The binder, a nanobody, covers a surface built mainly from β-strands on the ribosomal processing cysteine protease Prp from Eubacteriales. Hydrophobic side chains lie there among histidines and small polar residues, with charged groups in the strands and adjoining loops.

Target sequence: MIHTVVFRDQEDRVRGFHISGHAGYGQAGEDVVCAAVSMLAINTANAIERLAEDRFSMTADDEKGDMLYSVEGIPSREASLLLEALVLGLEGMADDENYAEYIDLTFQEV

Starting binder: QVQLVESGGGLVQPGGSLRLSCAASGITFKYLVMGWYRQAPGKQRELVARSLTERSTEYADSVKGRFTISRDNDKSTVYLQMNSLKPEDTAVYYCNIESYDLDGRTSEESWGQGTQVTVSS

The predicted pose of the binder on its target:
């Protein structure tokens, strides 16, 4: 199962996310979801770096299969849009009957 | 300084139950990932269960359906309910707390001293 935690502040802005995934081989559906979530997260991070002016922090722990990403301070309009697009994609997978069993989406107030 | 107090280990018969707890103090960051690892003699330490949030949890395949991780964020305490215990579950169980500053740095990782769980007839 792929675990996704989205950080929202008290103003309901997306501030970042934590993705933790199964690092080994799983069922075919789990592999598809893992690849989709990974690409969505990586593309969002790259898009903020290239298309927004925000500072950000990103770390990965290969042993735990974790990726932690956050934008420093109040996100710009551009970063906010890109982070909401990430959330839209995660919600789409978590609500999809074919993929919902392989992905967990939660929100953490920060 | 993060400090961890573990309890709940002991000797139990196969099919029995135990509940481990681990209370943390000295934590300064708001995002906590809490978990349990175990190490049997001659083996590497392995993940048992990990709680990213109150509702987002990971389990080792060998314990799924038998073990339940839970947490009390107000007390910074993590629990492991262990049911249907088997001799293979015999190990030292370690509490692990990862405390994150959301500026993207892992600020602290702390380990408990370990509590022995022995499943034997």
């Amino acid at each position: 199962m792929i675990h996704t935690v989205v950080f929202r502040d008290q103003e309901d802005r997306v501030r970042g996310f934590h993705i933790s995934g199964h690092a080994g081989y799983g069922q075919a559906g789990e592999d598809v979801v893992c690849a989709a979530v990974s690409m969505l997260a990586i593309n969002t991070a790259n898009a903020i770096e290239r298309l927004a002016e925000d500072r950000f922090s990103m770390t990965a722990d290969d042993e735990k299969g974790d990726m932690l990403y956050s934008v420093e301070g109040i996100p710009s309009r551009e970063a906010s849009l890109l982070l909401e697009a990430l959330v839209l994609g995660l919600e789409g997978m978590a609500d999809d009957e074919n993929y919902a069993e392989y992905i967990d989406l939660t929100f953490q107030e920060v | 300084q993060v400090q961890l107090v573990e309890s709940g280990g002991g000797l139990v018969q196969p099919g029995g139950s135990l509940r481990l707890s681990c209370a943390a103090s000295g934590i300064t960051f708001k995002y906590l990932v809490m978990g349990w690892y175990r190490q049997a003699p001659g083996k590497q330490r392995e993940l048992v269960a990990r709680s990213l949030t109150e509702r987002s949890t990971e389990y080792a395949d060998s314990v799924k359906g038998r073990f339940t991780i839970s947490r009390d964020n107000d007390k910074s305490t993590v629990y492991l309910q262990m049911n249907s215990l088997k001799p293979e579950d015999t190990a030292v169980y370690y509490c692990n707390i990862e405390s994150y500053d959301l500026d993207g740095r892992t600020s602290e990782e702390s380990w408990g001293q370990g509590t022995q769980v022995t499943v034997s007839s």

Numbering runs sequentially along each chain and follows no antibody scheme. All structures and outcomes are computed predictions, so real binding may differ. Each trial alters the template, meaning the best design so far, and only improvements are carried forward.

## Trial 1: positions 56 and 57

Ser56Gly/Thr57Arg is predicted to reduce affinity greatly. In the template's CDR2, Ser56 hydrogen-bonds to target His3 and Asp104, and the binder's Thr57 backbone bonds to the same histidine. The variant cannot be placed reliably. Losing the serine hydroxyl may matter, but the arginine could also contribute.

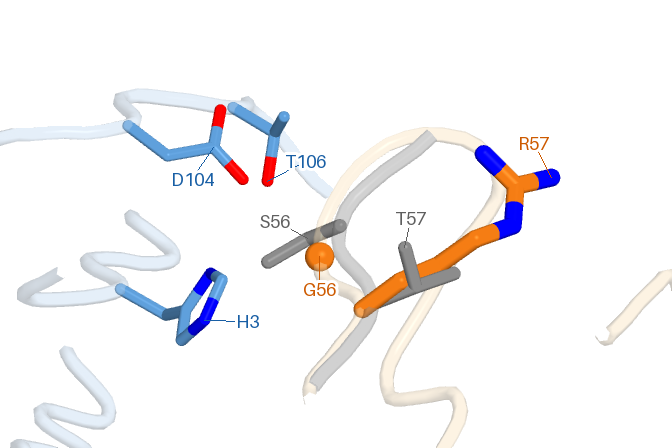
Ser56Gly/Thr57Arg on the template's pose, with old side chains gray, new ones orange, and target His3, Asp104 and Thr106 blue. In every panel, a dashed line is a polar contact in that particular model; only those that persist from model to model count as bonds in the text.

## Trial 2: positions 31 and 52

Tyr31Leu/Leu52Tyr sharply weakens modelled binding. Binder Tyr31, in CDR1, lies against target Phe7 and His18 and hydrogen-bonds to the latter, while binder Leu52 covers target Val5 and His18. No dependable pose remains, suggesting that the aromatic and aliphatic side chains cannot trade places.

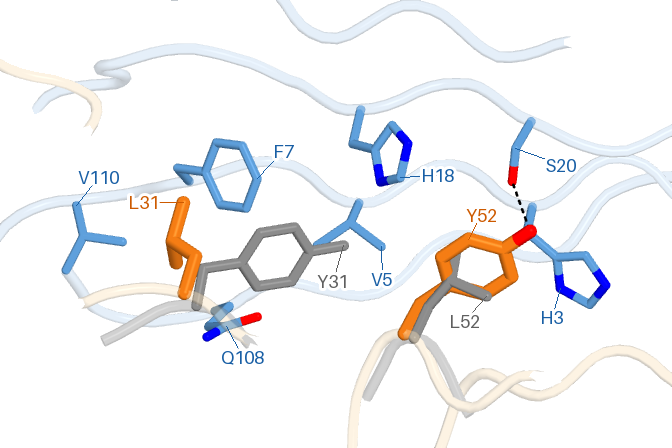
Tyr31Leu/Leu52Tyr near target Val5, Phe7 and His18.

## Trial 3: positions 58 and 103

For Glu58Lys/Asp103Gly, the predicted result is a large loss relative to the template. Binder Glu58 touches target His3 and hydrogen-bonds to target Ser20, whereas binder Asp103 has no steady partner. The variant's placement is uncertain, and the charge reversal cannot be separated from glycine's added flexibility.

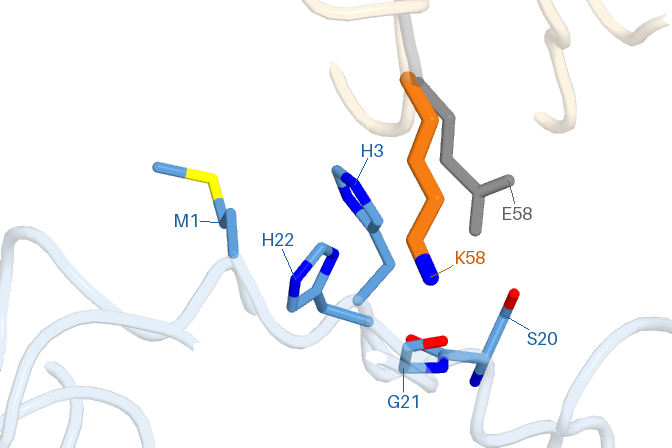
Glu58Lys on the template's pose, near target His3 and Ser20.

## Trial 4: positions 31 and 50

Tyr31Met/Arg50Met is expected to hurt binding badly. Binder Arg50 hydrogen-bonds to target Ser20 and forms a salt bridge with target Asp66. Methionine supplies neither that charge nor the ring of binder Tyr31, and either loss might explain why no convincing complex emerges.

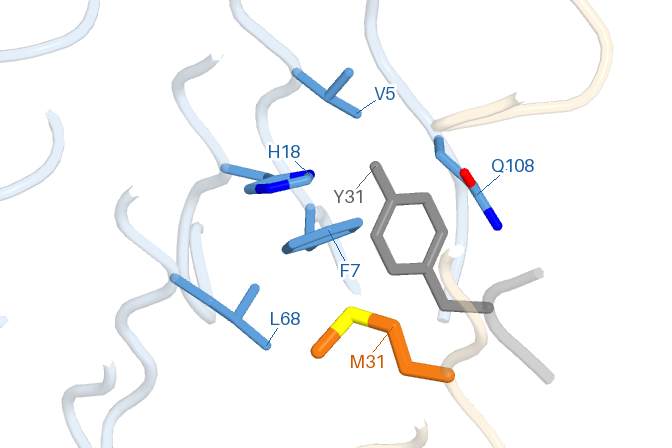
Tyr31Met beside target Val5, Phe7 and His18.

## Trial 5: positions 29 and 55

Phe29Ser/Arg55Glu is predicted to enhance affinity and becomes the template. Binder position 29 has no steady contact before or after. Binder Arg55 only grazes target Thr106, as does the glutamate, which also brushes target Asp104. The benefit may be indirect, through the seating of CDR1: binder Lys30 gains a backbone hydrogen bond to target Gln108 and contact with target Val110, and binder Tyr31 reaches target Val5.

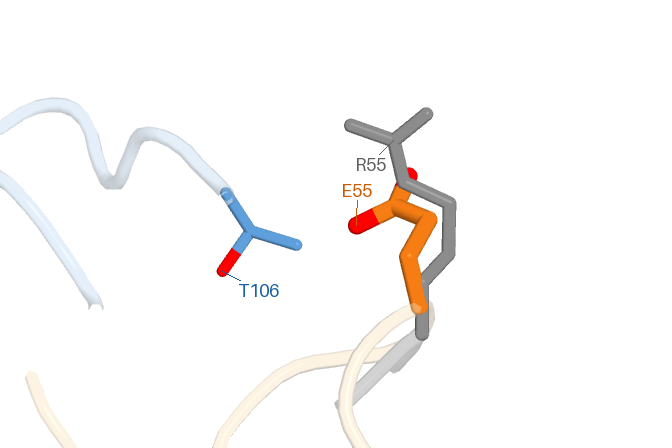
Arg55Glu beside target Thr106.

## Trial 6: positions 53 and 102

Thr53Arg/Leu102Ile weakens computed binding. Binder Arg53 keeps threonine's contact with target Val5 and adds hydrogen bonds to target Thr106, Gln108 and the Phe107 backbone. Binder Ile102 retains target Val110 and reaches target Arg15, but loses leucine's backbone bond to target Ser70. Binder Ser56 also loses its bond to target His3. The new interactions apparently fail to repay those lost.

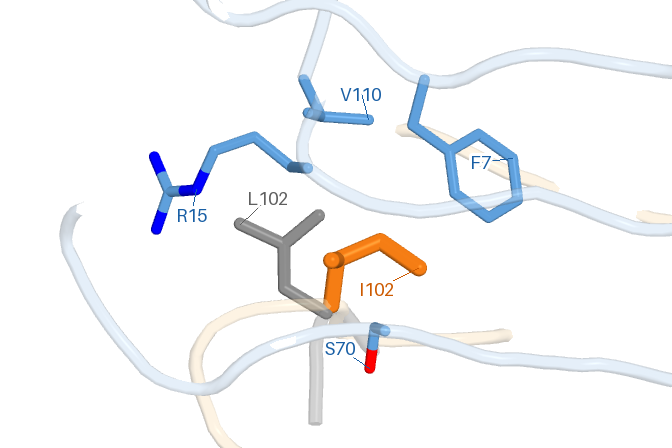
Leu102Ile among target Phe7, Arg15, Ser70 and Val110.

## Trial 7: position 31

For Tyr31Leu, predicted binding falls far below the template's. The tyrosine touches target Val5, Phe7, His18 and Gln108 and hydrogen-bonds to the histidine. With leucine, no reliable pose is found. This single substitution suggests that hydrophobicity is insufficient here, and that the flat ring, its hydroxyl or both are needed.

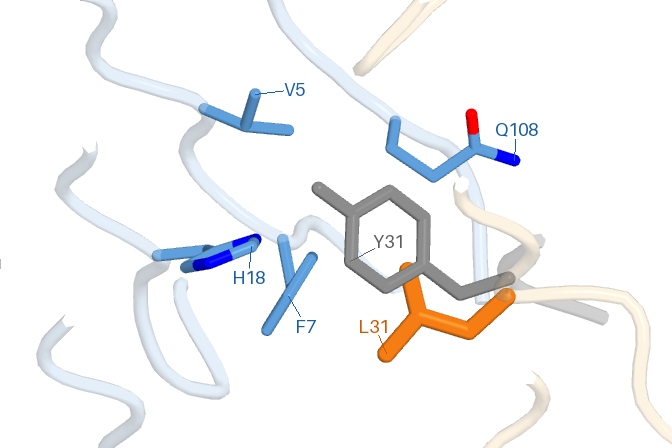
Tyr31Leu on the template's pose, with target Val5, Phe7, His18 and Gln108.

## Trial 8: positions 53 and 56

Thr53Arg/Ser56Phe severely hurts modelled binding. Binder Thr53 rests on target Val5, and binder Ser56 bonds to target His3 and Asp104. The variant has no trustworthy placement. Arginine at 53 allows a pose in trial 6, so suspicion falls on the bulky phenylalanine, which lacks a hydroxyl, although it is not tested alone.

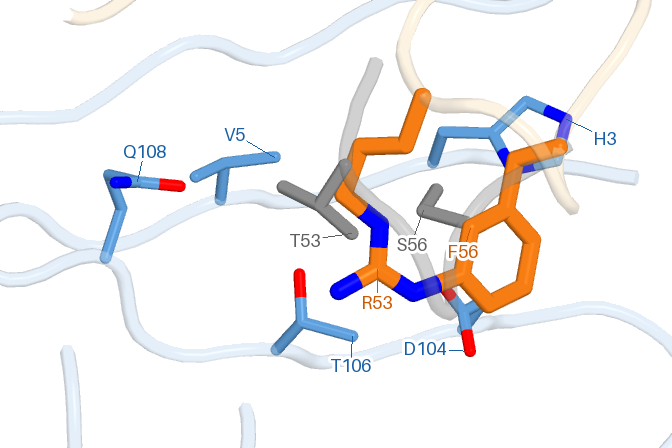
Thr53Arg/Ser56Phe near target His3, Val5 and Asp104.

## Trial 9: position 104

Gly104Glu in the binder is predicted to be strongly affinity-reducing. This CDR3 glycine only skims target Ser57, yet glutamate leaves the complex without a dependable pose. The contacts do not explain this. Glycine may permit a backbone shape that other residues resist.

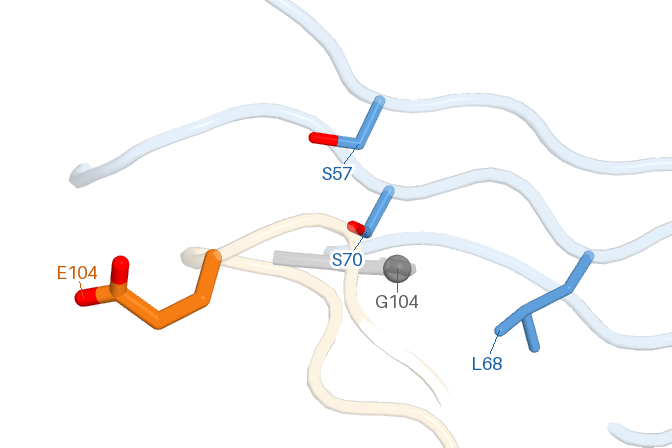
Gly104Glu on the template's pose, near target Ser57, Leu68 and Ser70.

## Trial 10: positions 53 and 104

Thr53Ser/Gly104Ser weakens predicted binding. Without threonine's methyl group, binder residue 53 leaves target Val5 and merely brushes target Thr106. Binder Ser104 finds no steady partner. Lost packing or a stiffer loop could be responsible.

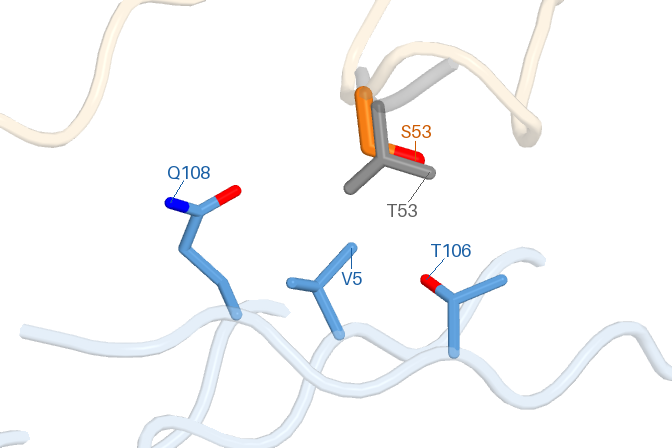
Thr53Ser near target Val5, Thr106 and Gln108.

## Trial 11: positions 105 and 107

For Arg105Leu/Ser107His, the computed result is a gain in binding, and both substitutions are kept. Where binder Arg105 hardly reaches target Ser57, leucine settles against target Ser57, Met58, Leu68, Tyr69 and Ser70. Binder position 107 has no steady contact either way. Covering this partly nonpolar patch is the likelier source of the gain, which comes despite a lost salt bridge between binder Arg50 and target Asp66.

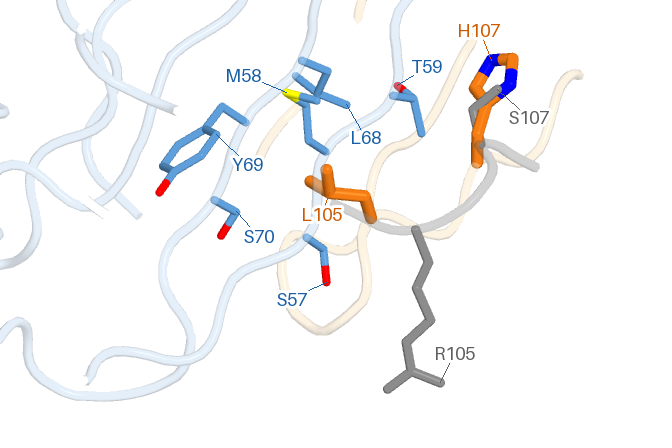
Arg105Leu/Ser107His with target Ser57, Met58, Leu68, Tyr69 and Ser70.

## Trial 12: position 104

Gly104Gln is expected to hurt binding. Glycine's faint touch on target Ser57 gives way to no lasting contact. The bridge to target Asp66 returns, but binder Lys30 and Thr53 lose their hydrogen bonds to target Gln108 and Thr106, respectively. Since glutamine is neutral, charge alone seems not to be the difficulty at this position.

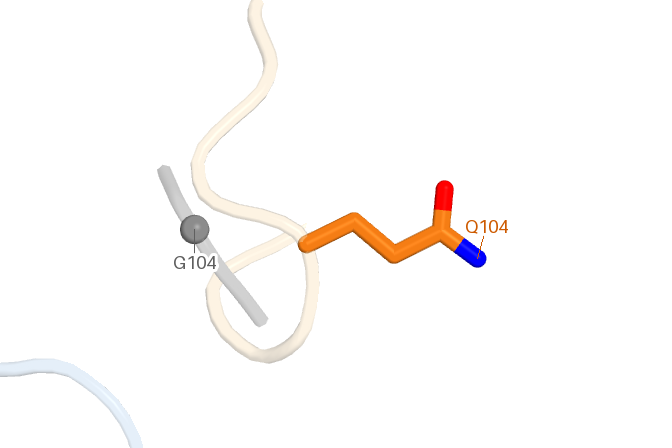
Gly104Gln with the template laid onto the variant's pose and no target residue close enough to draw.

## Trial 13: positions 53 and 104

Thr53Leu/Gly104Tyr greatly reduces predicted affinity. Binder Leu53 touches target Val5 and Thr106 but cannot make threonine's hydrogen bond to the latter, and binder Tyr104 has no steady partner. The pose shifts, and CDR1 loses contacts with target Gln108 and Val110. Salt bridges gained with target Lys64 and Asp66 apparently do not compensate.

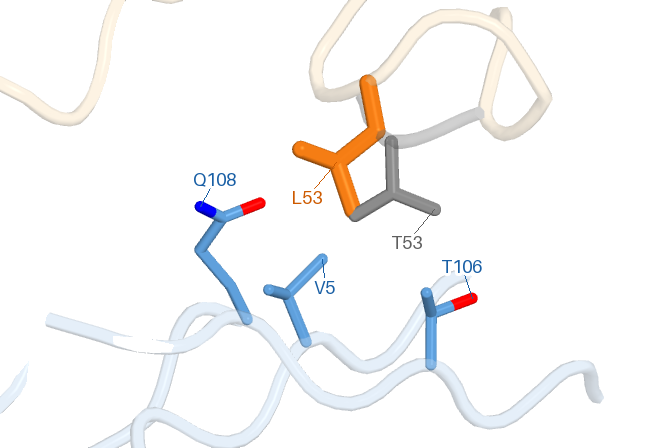
Thr53Leu beside target Val5, Thr106 and Gln108.

## Trial 14: positions 31 and 52

Tyr31Gly/Leu52Met drastically weakens modelled binding. Glycine removes the ring spanning target Val5, Phe7, His18 and Gln108, while methionine replaces a leucine lying on target His3 and Val5. No reliable pose results. Given trial 7, losing the tyrosine is probably enough.

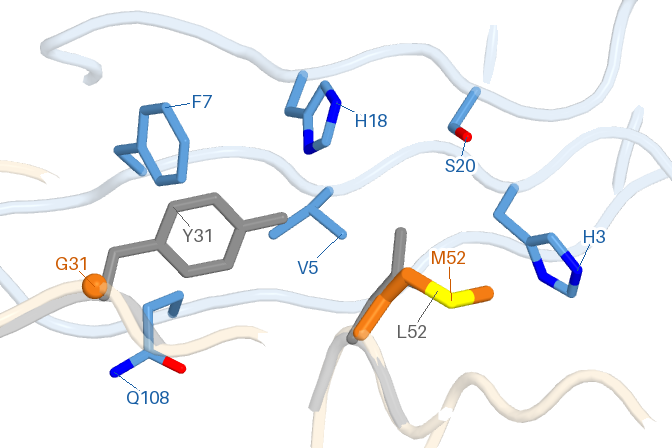
Tyr31Gly/Leu52Met on the template's pose, with target His3, Val5, Phe7 and His18.

## Trial 15: positions 55 and 56

For Glu55Tyr/Ser56Leu, the prediction is a large loss of binding. Binder Glu55 scarcely meets target Thr106, but binder Ser56 rests against it and bonds to target His3 and Asp104. As with the other pairs replacing this serine, placement becomes uncertain, suggesting that the site needs a small hydrogen-bonding group.

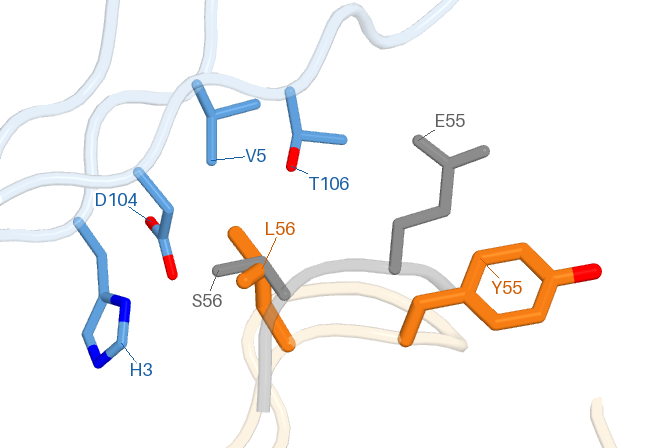
Glu55Tyr/Ser56Leu near target His3, Asp104 and Thr106.

## Trial 16: positions 57 and 102

Thr57Leu/Leu102Ile helps predicted binding and is carried forward. Binder residue 57 still only grazes target His3 and Asp104. Binder Ile102 keeps leucine's packing on target Phe7 and Val110 and, unlike in trial 6, the backbone bond to target Ser70. These unchanged contacts do not explain the gain, though binder Arg50 recovers its bridge to target Asp66 and binder Leu52 exchanges target His3 for His18.

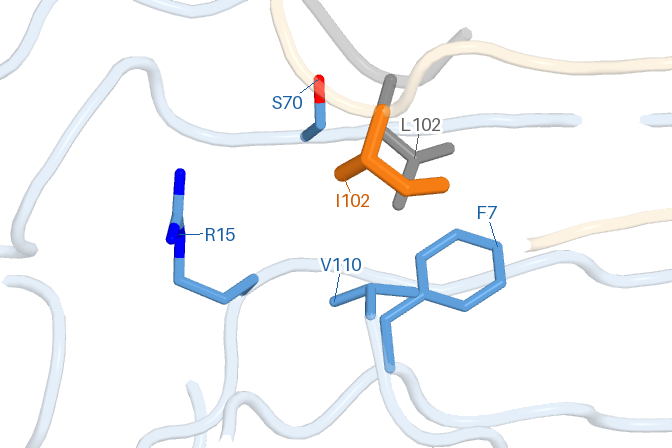
Leu102Ile with target Phe7, Arg15, Ser70 and Val110.

## Trial 17: position 58

Glu58Ser is computed to enhance affinity and joins the template. Serine keeps the contact with target His3 but gives up the hydrogen bond to target Ser20, while binder Leu105 extends onto target Thr59. In the starting design this glutamate lies near target Asp66, so relief of charge repulsion is a plausible reason.

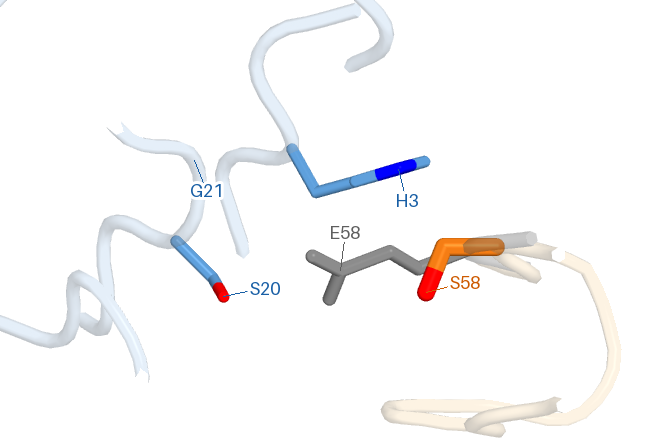
Glu58Ser beside target His3, Ser20 and Gly21.

## Trial 18: positions 102 and 104

Ile102Phe/Gly104His weakens predicted binding. Binder Phe102 touches target Phe7, Ser70 and Val110 but lacks isoleucine's backbone bond to that serine. Binder His104 has no steady contact where glycine skims target Ser57, Ser70 and Glu72, and binder Asp103 loses a salt bridge to target Arg15. Either larger residue may distort the loop.

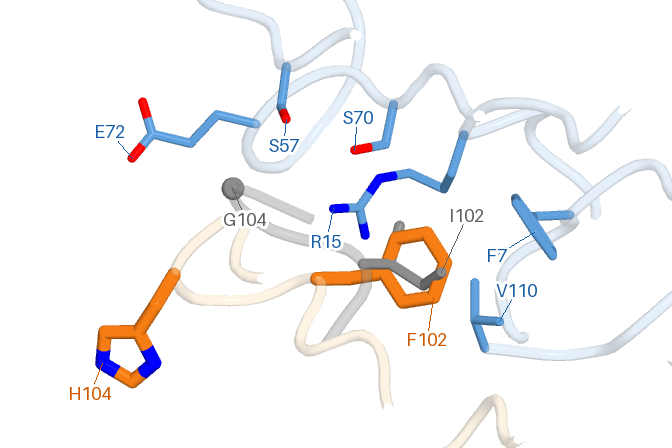
Ile102Phe/Gly104His near target Phe7, Arg15, Ser70 and Val110.

The best design comes from trial 17 and carries Phe29Ser/Arg55Glu/Thr57Leu/Glu58Ser/Leu102Ile/Arg105Leu/Ser107His. It is predicted to bind far better than the start, with a confidently modelled interface.

Final binder: QVQLVESGGGLVQPGGSLRLSCAASGITSKYLVMGWYRQAPGKQRELVARSLTEESLSYADSVKGRFTISRDNDKSTVYLQMNSLKPEDTAVYYCNIESYDIDGLTHEESWGQGTQVTVSS

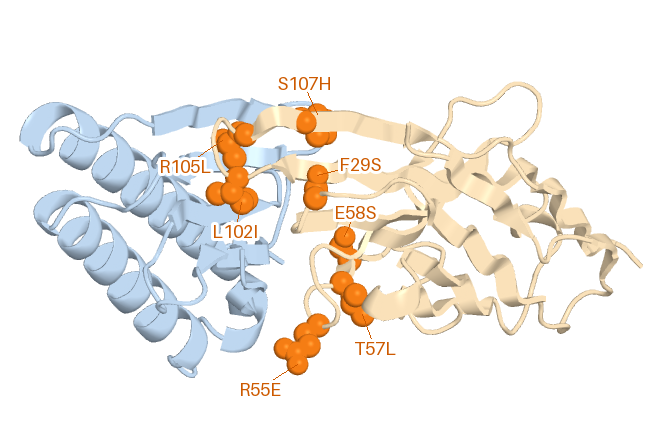
The final complex, with the target pale blue, the binder pale orange and side chains that differ from the start as orange spheres.

Against this target, the predictions favor a tyrosine at binder position 31, lying across target Val5, Phe7 and His18, with the neighboring binder Lys30 backbone bonded to target Gln108. In CDR2, the favored design has Leu52 and Thr53 covering target Val5, a small hydroxyl at 56 for target His3 and Asp104, and serine in place of glutamate at 58. In CDR3, it has aliphatic side chains at 102 and 105, the first on target Phe7 and Val110 and the second across the strands bearing target Ser57 and Leu68. Binder Tyr100 also rests on that leucine. Charge pairs complete the interface: binder Arg50 with target Asp66, binder Asp103 with target Arg15, and binder Glu98 and Glu109 with target Lys64.

The predictions argue most directly against replacing binder Tyr31 or Gly104, since single substitutions lose at both. They also disfavor changes at binder positions 50, 52, 53 and 56, and phenylalanine at 102, although that evidence comes only from paired substitutions.